# Fitting a minibinder to a DUF2935 domain-containing protein

The surface this binder covers is a largely helical face of a DUF2935 domain-containing protein from Eubacteriales, where aromatic and aliphatic side chains lie among histidines and acidic residues. The binder, a 67-residue minibinder, meets it mainly with its first helix and partly with its second. All structures and outcomes here are computed predictions, not laboratory measurements.

Target sequence: MQFSSGEQTPLRLLDEANFWKHQEYEHTNVIREIVPDLERKFVEELKEWEQALTRTHSQVVQLTETLVRYGNTQPVVADQALRLISFSLEQSGRFVKFLFEILDLSQAVKKNPTAAAVIKHIIRESEYFIGITQTICSQG

Starting binder: MKTKKRVANALRRFLRSYEAFRRRARDGNRQYNINHGGDGDDYEDYLDEEFDDFLDFLLSALEKKEK

Modelled complex:
Amino acid sequence: MQFSSGEQTPLRLLDEANFWKHQEYEHTNVIREIVPDLERKFVEELKEWEQALTRTHSQVVQLTETLVRYGNTQPVVADQALRLISFSLEQSGRFVKFLFEILDLSQAVKKNPTAAAVIKHIIRESEYFIGITQTICSQG
Amino acid sequence: MKTKKRVANALRRFLRSYEAFRRRARDGNRQYNINHGGDGDDYEDYLDEEFDDFLDFLLSALEKKEK
Repeated sequence: MQFSSGEQTPLRLLDEANFWKHQEYEHTNVIREIVPDLERKFVEELKEWEQALTRTHSQVVQLTETLVRYGNTQPVVADQALRLISFSLEQSGRFVKFLFEILDLSQAVKKNPTAAAVIKHIIRESEYFIGITQTICSQG
Repeated sequence: MKTKKRVANALRRFLRSYEAFRRRARDGNRQYNINHGGDGDDYEDYLDEEFDDFLDFLLSALEKKEK
């Protein structure tokens, strides 16, 4: 992953990740609430996703604070930020694949047009995060 | 809280998320690779129309749940 010169690119990337990881973990709860008869397999997988996305969001918040305080004097903090962003992108890609599996396999979702539409939009939001983050990385 | 009320509350929570996405996507799309539309003018109008259509869909779904 390449970044533009200047320290503001890692902060911009972390700002996107901060917003989108919060959205993603909240979306796992939204899905479970709008589909009360969701198959137990998917309920349990959504709970695991919630925990993983919450941990990533917490790491993003902590590293953002560290970068603001020490980024000018500690290049290793910027490297840590870039690695966290790379992980966050791959995580969102896997989350998108998981949501497509729900759309393909969940009978509860197939019977619930509102839920199906919401899940498709949630996929679009995660795909937007991936796209904007890759664009920021290429603009340099 | 009853199932219908819990579902409606979750949809309202998602509406807030959708509004936040809408605002951020508009700002990001001005900087996002314009190759998608070729120029920036009509792309902003297209995004606003798409968001309004989805918002109408969600509001209609909420109305059905409340009946």

Each candidate adds binder mutations to the parent sequence, meaning the best design so far, and is compared with it. Mutations carry forward only when a candidate becomes the new parent.

## 1. F21L

Does F21L improve predicted binding to the target?

No, it makes predicted binding far worse. In the parent sequence, Phe21 on the first helix lies against target Trp20, Glu125 and Tyr128. With leucine, the binder has no reliable placement. Leucine is hydrophobic too, but its shorter, branched shape probably covers this patch poorly.

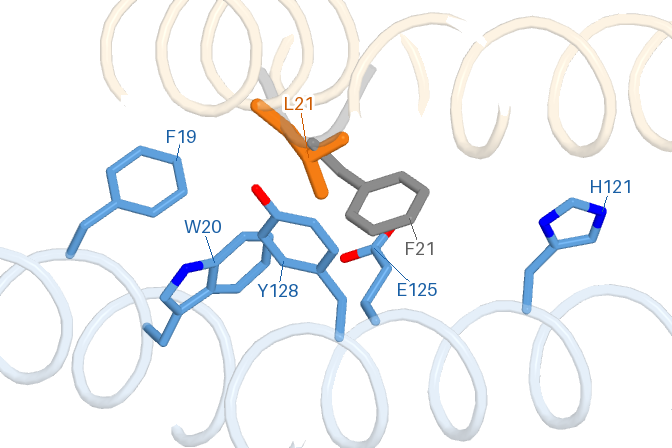
F21L is shown with the old side chain in gray, the new one in orange, and target residues including Trp20, Glu125 and Tyr128 in blue. Here and below, any dashes link polar atoms that lie close in one sampled model; the text goes by what most predictions agree on, which may be fewer bonds.

## 2. A25Y

Is the A25Y candidate predicted to bind more tightly than the parent sequence?

Yes, more tightly, and it becomes the new parent. Alanine and tyrosine at this first-helix position both touch target Tyr128, but a ring plausibly offers it more surface. The gain comes even though binder Phe21 leaves that tyrosine and binder Glu50 stops resting against target Arg124.

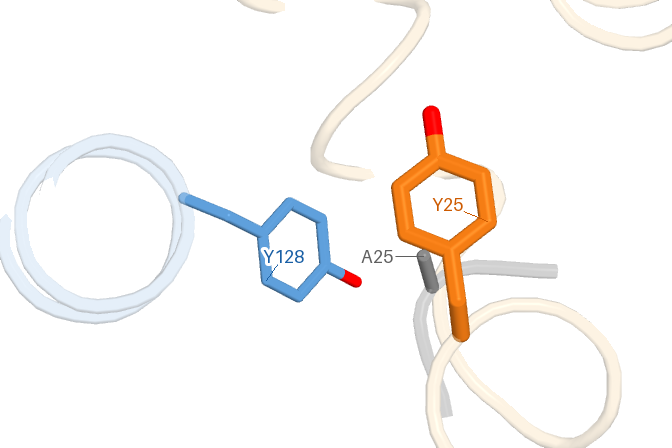
A25Y is shown beside target Tyr128.

## 3. F14I/R24N/Y43W

Up, down or flat: where does predicted binding go after F14I/R24N/Y43W?

Far down. Binder Phe14 normally nestles among target His27, Val30, Val118, His121 and Ile122, while binder Arg24 forms salt bridges with target Asp15 and Glu16. Tyr43, in a binder loop, has no lasting contact. No dependable complex emerges, and although the first-helix mutations are the likelier causes, their effects cannot be separated.

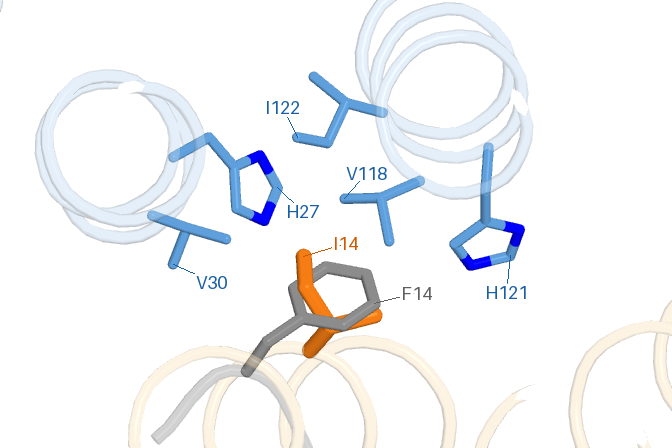
F14I is shown among target His27, Val30, Val118, His121 and Ile122.

## 4. A20Q

Is A20Q an upgrade over the parent sequence for predicted binding?

No, it's a downgrade. Ala20 on the binder's first helix touches target Phe19, as does glutamine, and binder Phe21 regains target Tyr128. These contacts do not explain the decline, though a long polar side chain may suit the phenyl ring less than a methyl group does.

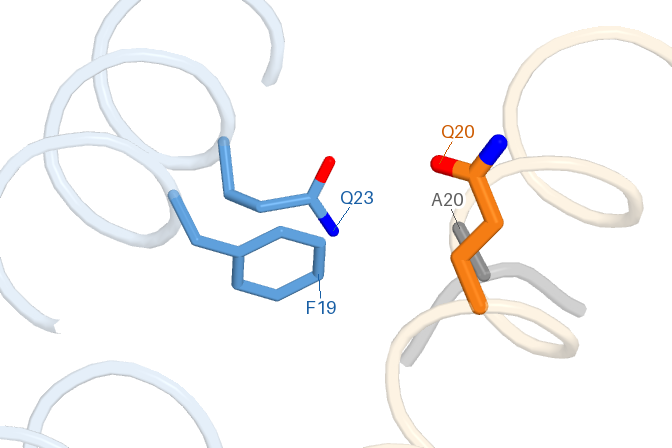
A20Q appears with target Phe19 and Gln23.

## 5. F14M

How does predicted affinity change with F14M?

It falls. Methionine keeps the first helix in contact with target His27, Val30, Val118 and Ile122, but misses His121. Binder Phe21 also loses that histidine, and binder Phe54 loses target Ala117. A flexible chain seems to fill this site less well than a flat ring.

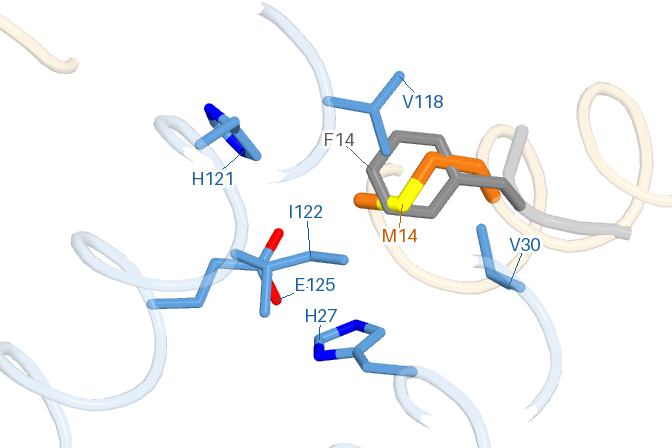
F14M appears with target residues including His27, Val30, Val118 and His121.

## 6. A10G/G28F/Q31E

Does A10G/G28F/Q31E tend to improve or spoil modelled binding?

It tends to improve it, and all three first-helix mutations join the parent sequence. Binder positions 28 and 31 previously had no stable partners. Now Phe28 meets target Phe3 and Ile132, and Glu31 forms a salt bridge with target Arg12.

Binder Gly10 only grazes target Glu33, where alanine rested. Nearby, binder Arg6 gains a hydrogen bond to the target's Arg32 backbone, and binder Arg13 settles against target Asn29 and Val30. Added hydrophobic cover, charge pairing and a closer approach could each contribute.

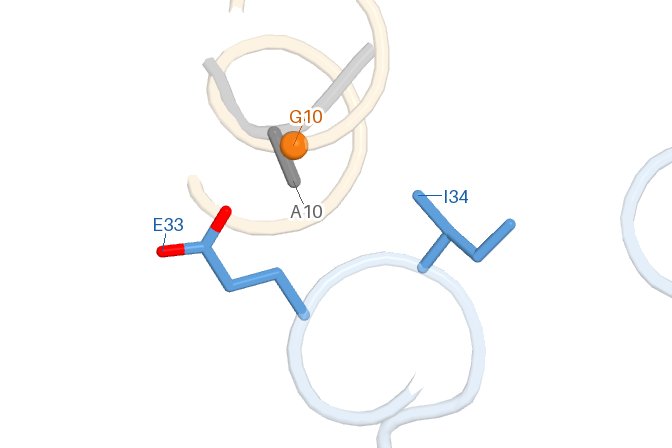
A10G is shown next to target Glu33 and Ile34.

## 7. N9R

Does N9R improve computed binding?

No, it's roughly neutral, so the parent sequence stays. Asn9 on the binder's first helix hardly reaches target Glu33, whereas arginine forms a salt bridge with it. That attraction may only just repay the cost of shedding water and restraining a long side chain.

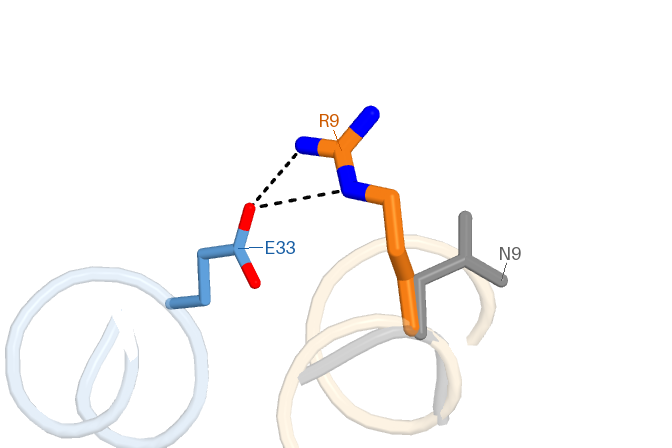
N9R is shown with target Glu33.

## 8. Y32F/F57W

Is Y32F/F57W expected to bind more tightly than the parent sequence?

No, less tightly. On the first helix, position 32 gives up target Phe3 and merely brushes Gln139. On the second, tryptophan adds target Pro113 to the Thr114 and Ala117 contacts of binder Phe57, but binder Ala61 loses target Thr114. Binder Arg6 also loses its hydrogen bond to the target backbone. Either mutation could be responsible.

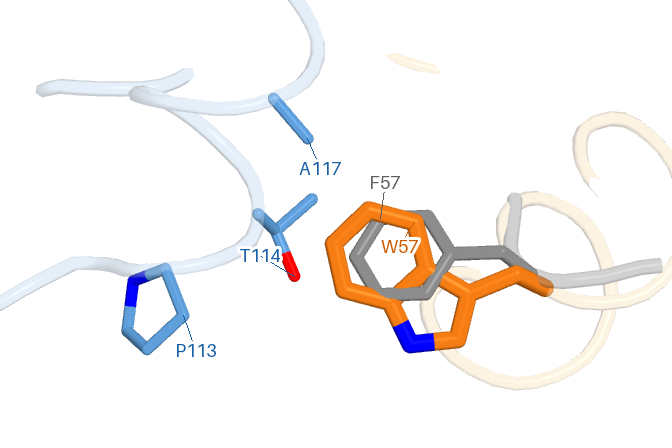
F57W appears beside target Pro113, Thr114 and Ala117.

## 9. L11F/F57L

Is predicted binding up, down or flat after L11F/F57L?

Down. Phenylalanine at first-helix position 11 keeps target Ile34 and adds Thr114, while leucine at second-helix position 57 keeps target Thr114 but drops Ala117. Binder Phe14 loses target His27 and Ile122, suggesting that redistributing bulk around it disturbs its fit.

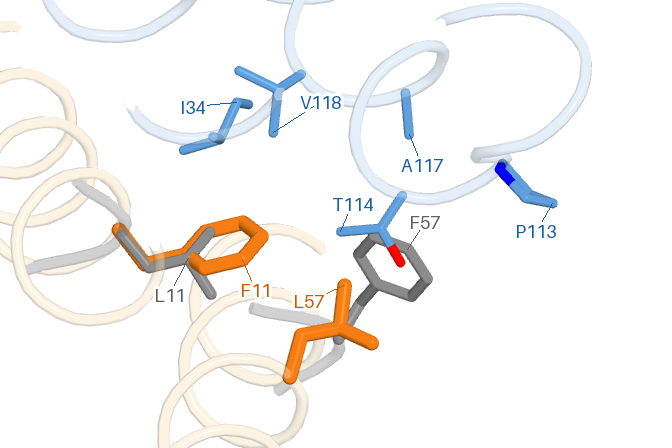
L11F/F57L is shown with target Ile34, Pro113, Thr114, Ala117 and Val118.

## 10. Y32Q/L47Q

Is Y32Q/L47Q an upgrade for predicted binding?

Yes, it's an upgrade, and it becomes the parent sequence. First-helix position 32 trades tyrosine's contact with target Phe3 for a hydrogen bond to target Gln139, a natural pairing of amides. Binder Phe28 also gains target Ile136. Second-helix position 47 has no persistent contact before or after, so Y32Q is the more visible explanation, although L47Q could act indirectly.

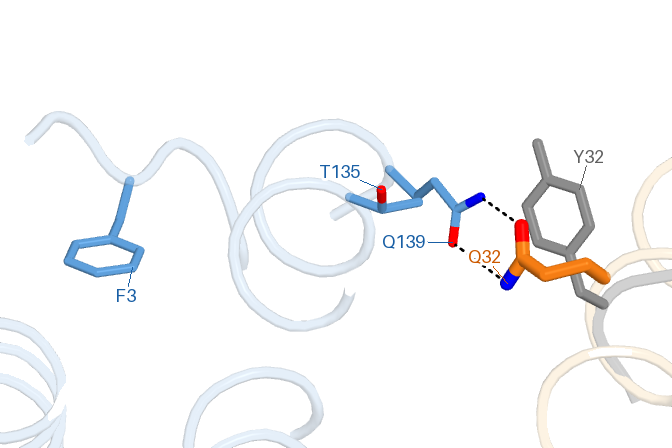
Y32Q appears with target Phe3, Thr135 and Gln139.

## 11. A20Q/L58H

What happens to predicted affinity with A20Q/L58H?

It falls. Binder position 20 still touches target Phe19. On the second helix, Leu58 only skims target Val118, whereas histidine hydrogen-bonds to target Thr114. However, binder Phe14 loses target His27 and Ile122, and binder Phe54 loses target His121. Since A20Q is unfavorable alone, the histidine's own effect is unclear.

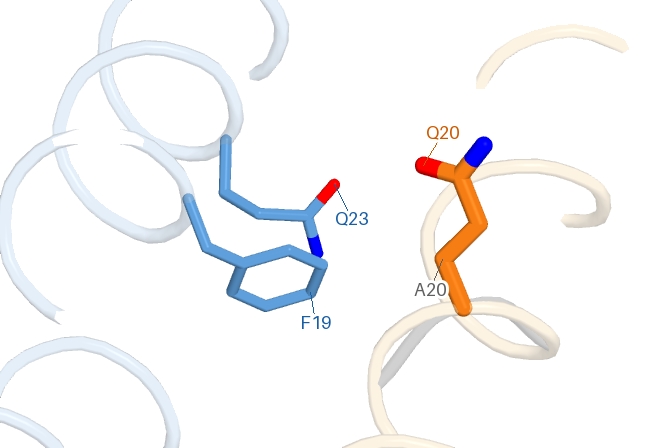
A20Q is shown near target Phe19 and Gln23.

## 12. R13P/F21H/E31R

Would R13P/F21H/E31R tend to improve or spoil predicted binding?

It spoils it severely, leaving no trustworthy bound structure. In the parent's first helix, Arg13 pairs with target Glu26 and Glu33, Phe21 touches target Trp20, His121 and Glu125, and Glu31 pairs with target Arg12. Each mutation is suspect: proline disrupts helices, histidine is more polar than phenylalanine, and arginine could repel target Arg12.

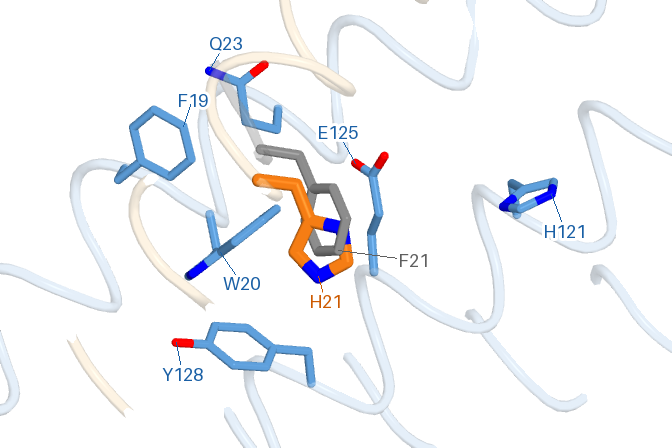
F21H appears among target residues including Trp20, His121 and Glu125.

## 13. G10S/S17D/R24I

Does G10S/S17D/R24I improve modelled binding?

No, it makes it much worse, and the binder cannot be placed with confidence. Along the parent's first helix, Gly10 skims the target, Ser17 hydrogen-bonds to target Gln23 and His27, and Arg24 lies over target Phe19 and Trp20 while pairing with Asp15 and Glu16. Isoleucine cannot form those salt bridges, and aspartate brings negative charge toward an acidic face, but no single cause is isolated.

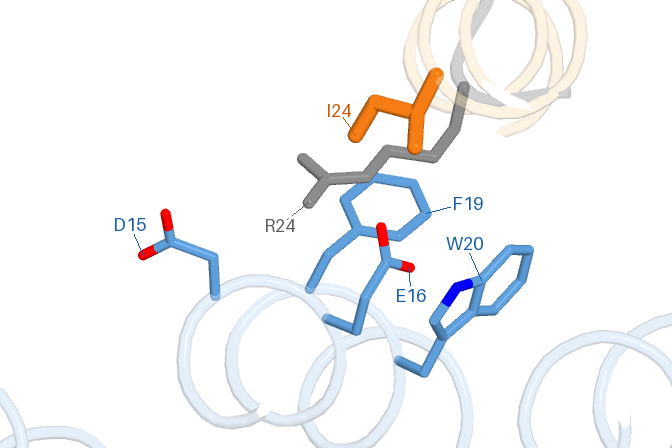
R24I is shown with target Asp15, Glu16, Phe19 and Trp20.

## 14. L11F

Is L11F alone predicted to bind more tightly than the parent sequence?

No, less tightly. Binder Leu11 touches target Ile34, and phenylalanine extends to Thr114 and Val118 as well. Its first-helix neighbors give ground: Val7 loses target Ile34, Phe14 loses target His27, and Arg6 loses its bond to the target's Arg32 backbone. The ring may be too bulky to let the helix sit flush.

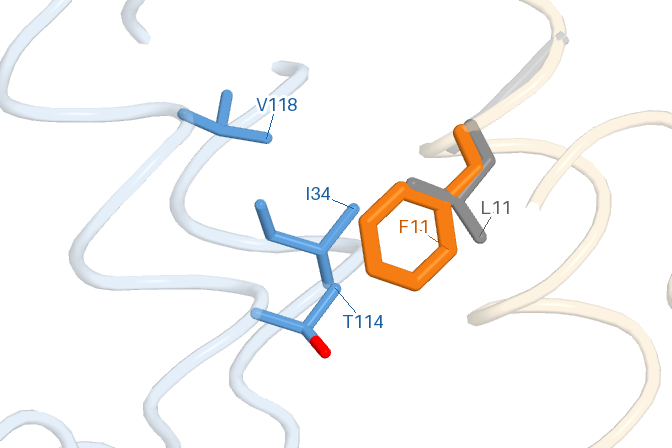
L11F appears beside target Ile34, Thr114 and Val118.

## 15. G10D/Q32R/F54L

Up, down or flat: how is computed binding after G10D/Q32R/F54L?

Sharply down. Where binder Gly10 takes up little room, aspartate presses a like charge against target Glu33. Binder position 32 forfeits its hydrogen bond to target Gln139. On the second helix, Phe54 rests on target Ala117 and His121, but leucine scarcely reaches the alanine. Repulsion and lost contacts probably combine.

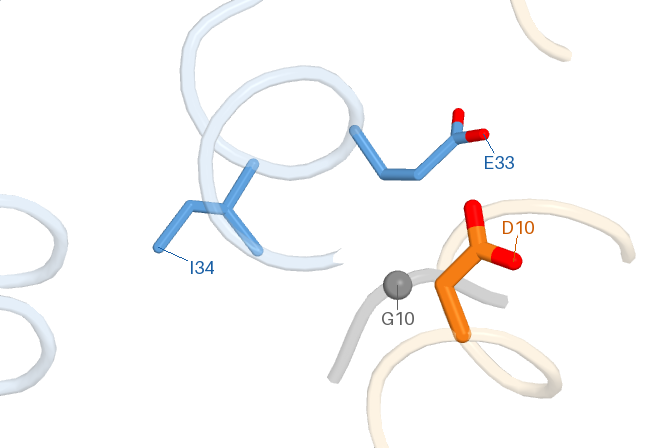
G10D is shown near target Glu33 and Ile34.

## 16. N9R/F14M

How does predicted affinity respond to N9R/F14M?

It falls. Binder Arg9 touches target Glu33 more fully than asparagine does, here without a salt bridge. Binder Met14 again misses target His121, and binder Phe54 loses target Ala117. The earlier single mutations point to F14M as the likely cause.

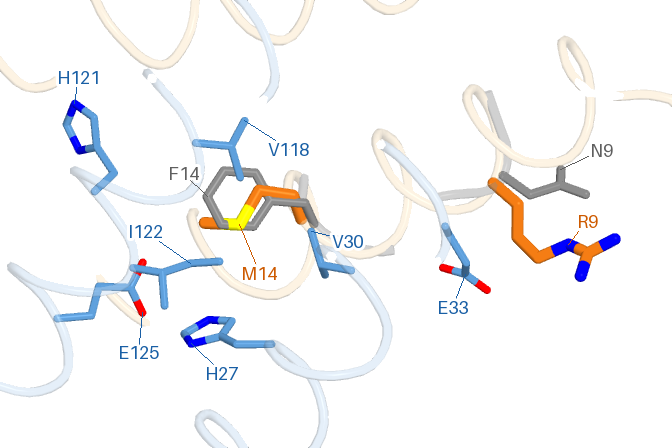
N9R/F14M appears with target residues including His27, Glu33 and His121.

## 17. R6L/F28W

Is R6L/F28W expected to improve or spoil binding?

It is expected to spoil it. Early in the first helix, leucine keeps the contact of binder Arg6 with target Glu33, but its side chain cannot hydrogen-bond to the target's Arg32 backbone. Tryptophan at binder position 28 retains target Ile132 and Ile136 and adds Thr135. The lost bond may outweigh the extra surface, or the larger ring may itself fit less well.

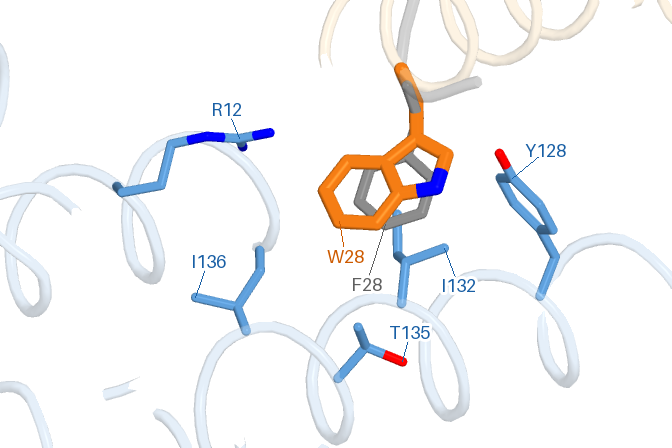
F28W is shown with target residues including Ile132, Thr135 and Ile136.

## 18. F14M

Is F14M an upgrade over the current parent sequence for predicted binding?

No, it's a downgrade. Methionine keeps the other partners of binder Phe14 but again lacks target His121. Binder Arg24 also loses target Trp20, and binder Phe54 loses target Ala117. The preference for phenylalanine thus persists despite the changes elsewhere in the binder.

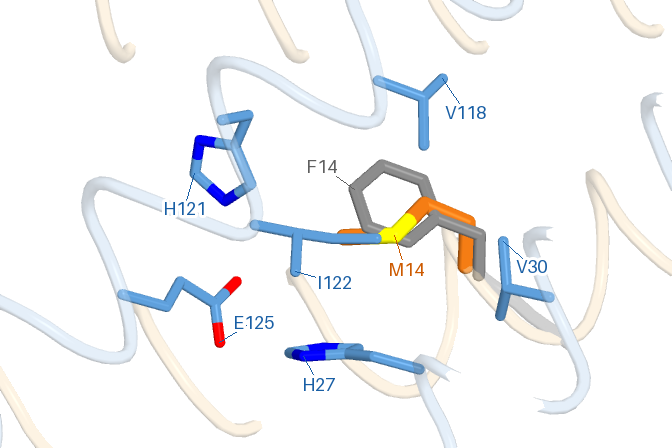
F14M is shown among target residues including Val118, His121 and Ile122.

## 19. F14K/F21M/Y25S

Does F14K/F21M/Y25S improve predicted binding?

No, it makes it worse. On the first helix, Lys14 loses target His121 but hydrogen-bonds to His27 and forms a salt bridge with Glu125. Binder Met21 keeps target Trp20 and Glu125 while exchanging His121 for Phe19, and binder Ser25 hardly reaches target Tyr128. The new polar links apparently do not replace the aromatic packing, though a complex is still predicted without these rings.

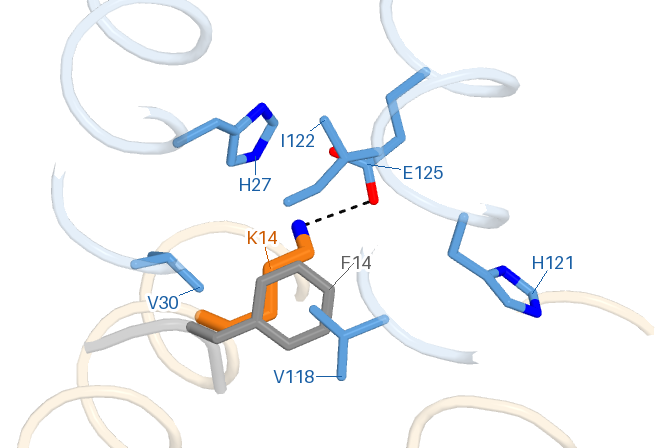
F14K appears with target residues including His27, His121 and Glu125.

## The resulting binder

Candidate 10 is the best design overall. It carries A10G/A25Y/G28F/Q31E/Y32Q/L47Q, has a confidently modelled interface, and is predicted to bind far better than the starting binder.

Final sequence: MKTKKRVANGLRRFLRSYEAFRRRYRDFNREQNINHGGDGDDYEDYQDEEFDDFLDFLLSALEKKEK

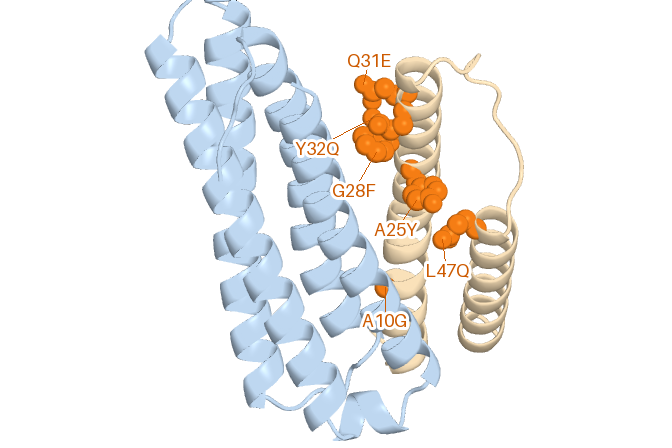
The final complex shows the target in pale blue and the binder in pale orange, with side chains that differ from the start as orange spheres.

## What does this target want from a binder?

The predictions favor a long helix with an aromatic center: Phe14 between target His27 and His121 and the neighboring aliphatic residues, Phe21 against target Trp20, and Tyr25 against target Tyr128. On the second helix, the best design keeps Phe54 and Phe57 over the patch formed by target Thr114, Ala117 and His121.

Around that center, they favor matched polar partners. Binder Arg13 and Arg24 face acidic residues, Ser17 bonds to target Gln23 and His27, and Arg6 reaches the target backbone. Further along, the interface extends through binder Phe28 on target Ile132 and Ile136, Glu31 opposite target Arg12, and Gln32 opposite target Gln139. Support for these positions and for the second helix comes from combined mutations, so their individual worth is less certain.

The predictions argue against leucine at binder position 21, methionine at 14, phenylalanine in place of Leu11, and glutamine in place of Ala20. Less directly, they discourage placing like charges beside target Glu33 or Arg12. An added contact is no guarantee of better predicted binding, especially when it unsettles the packing around binder Phe14.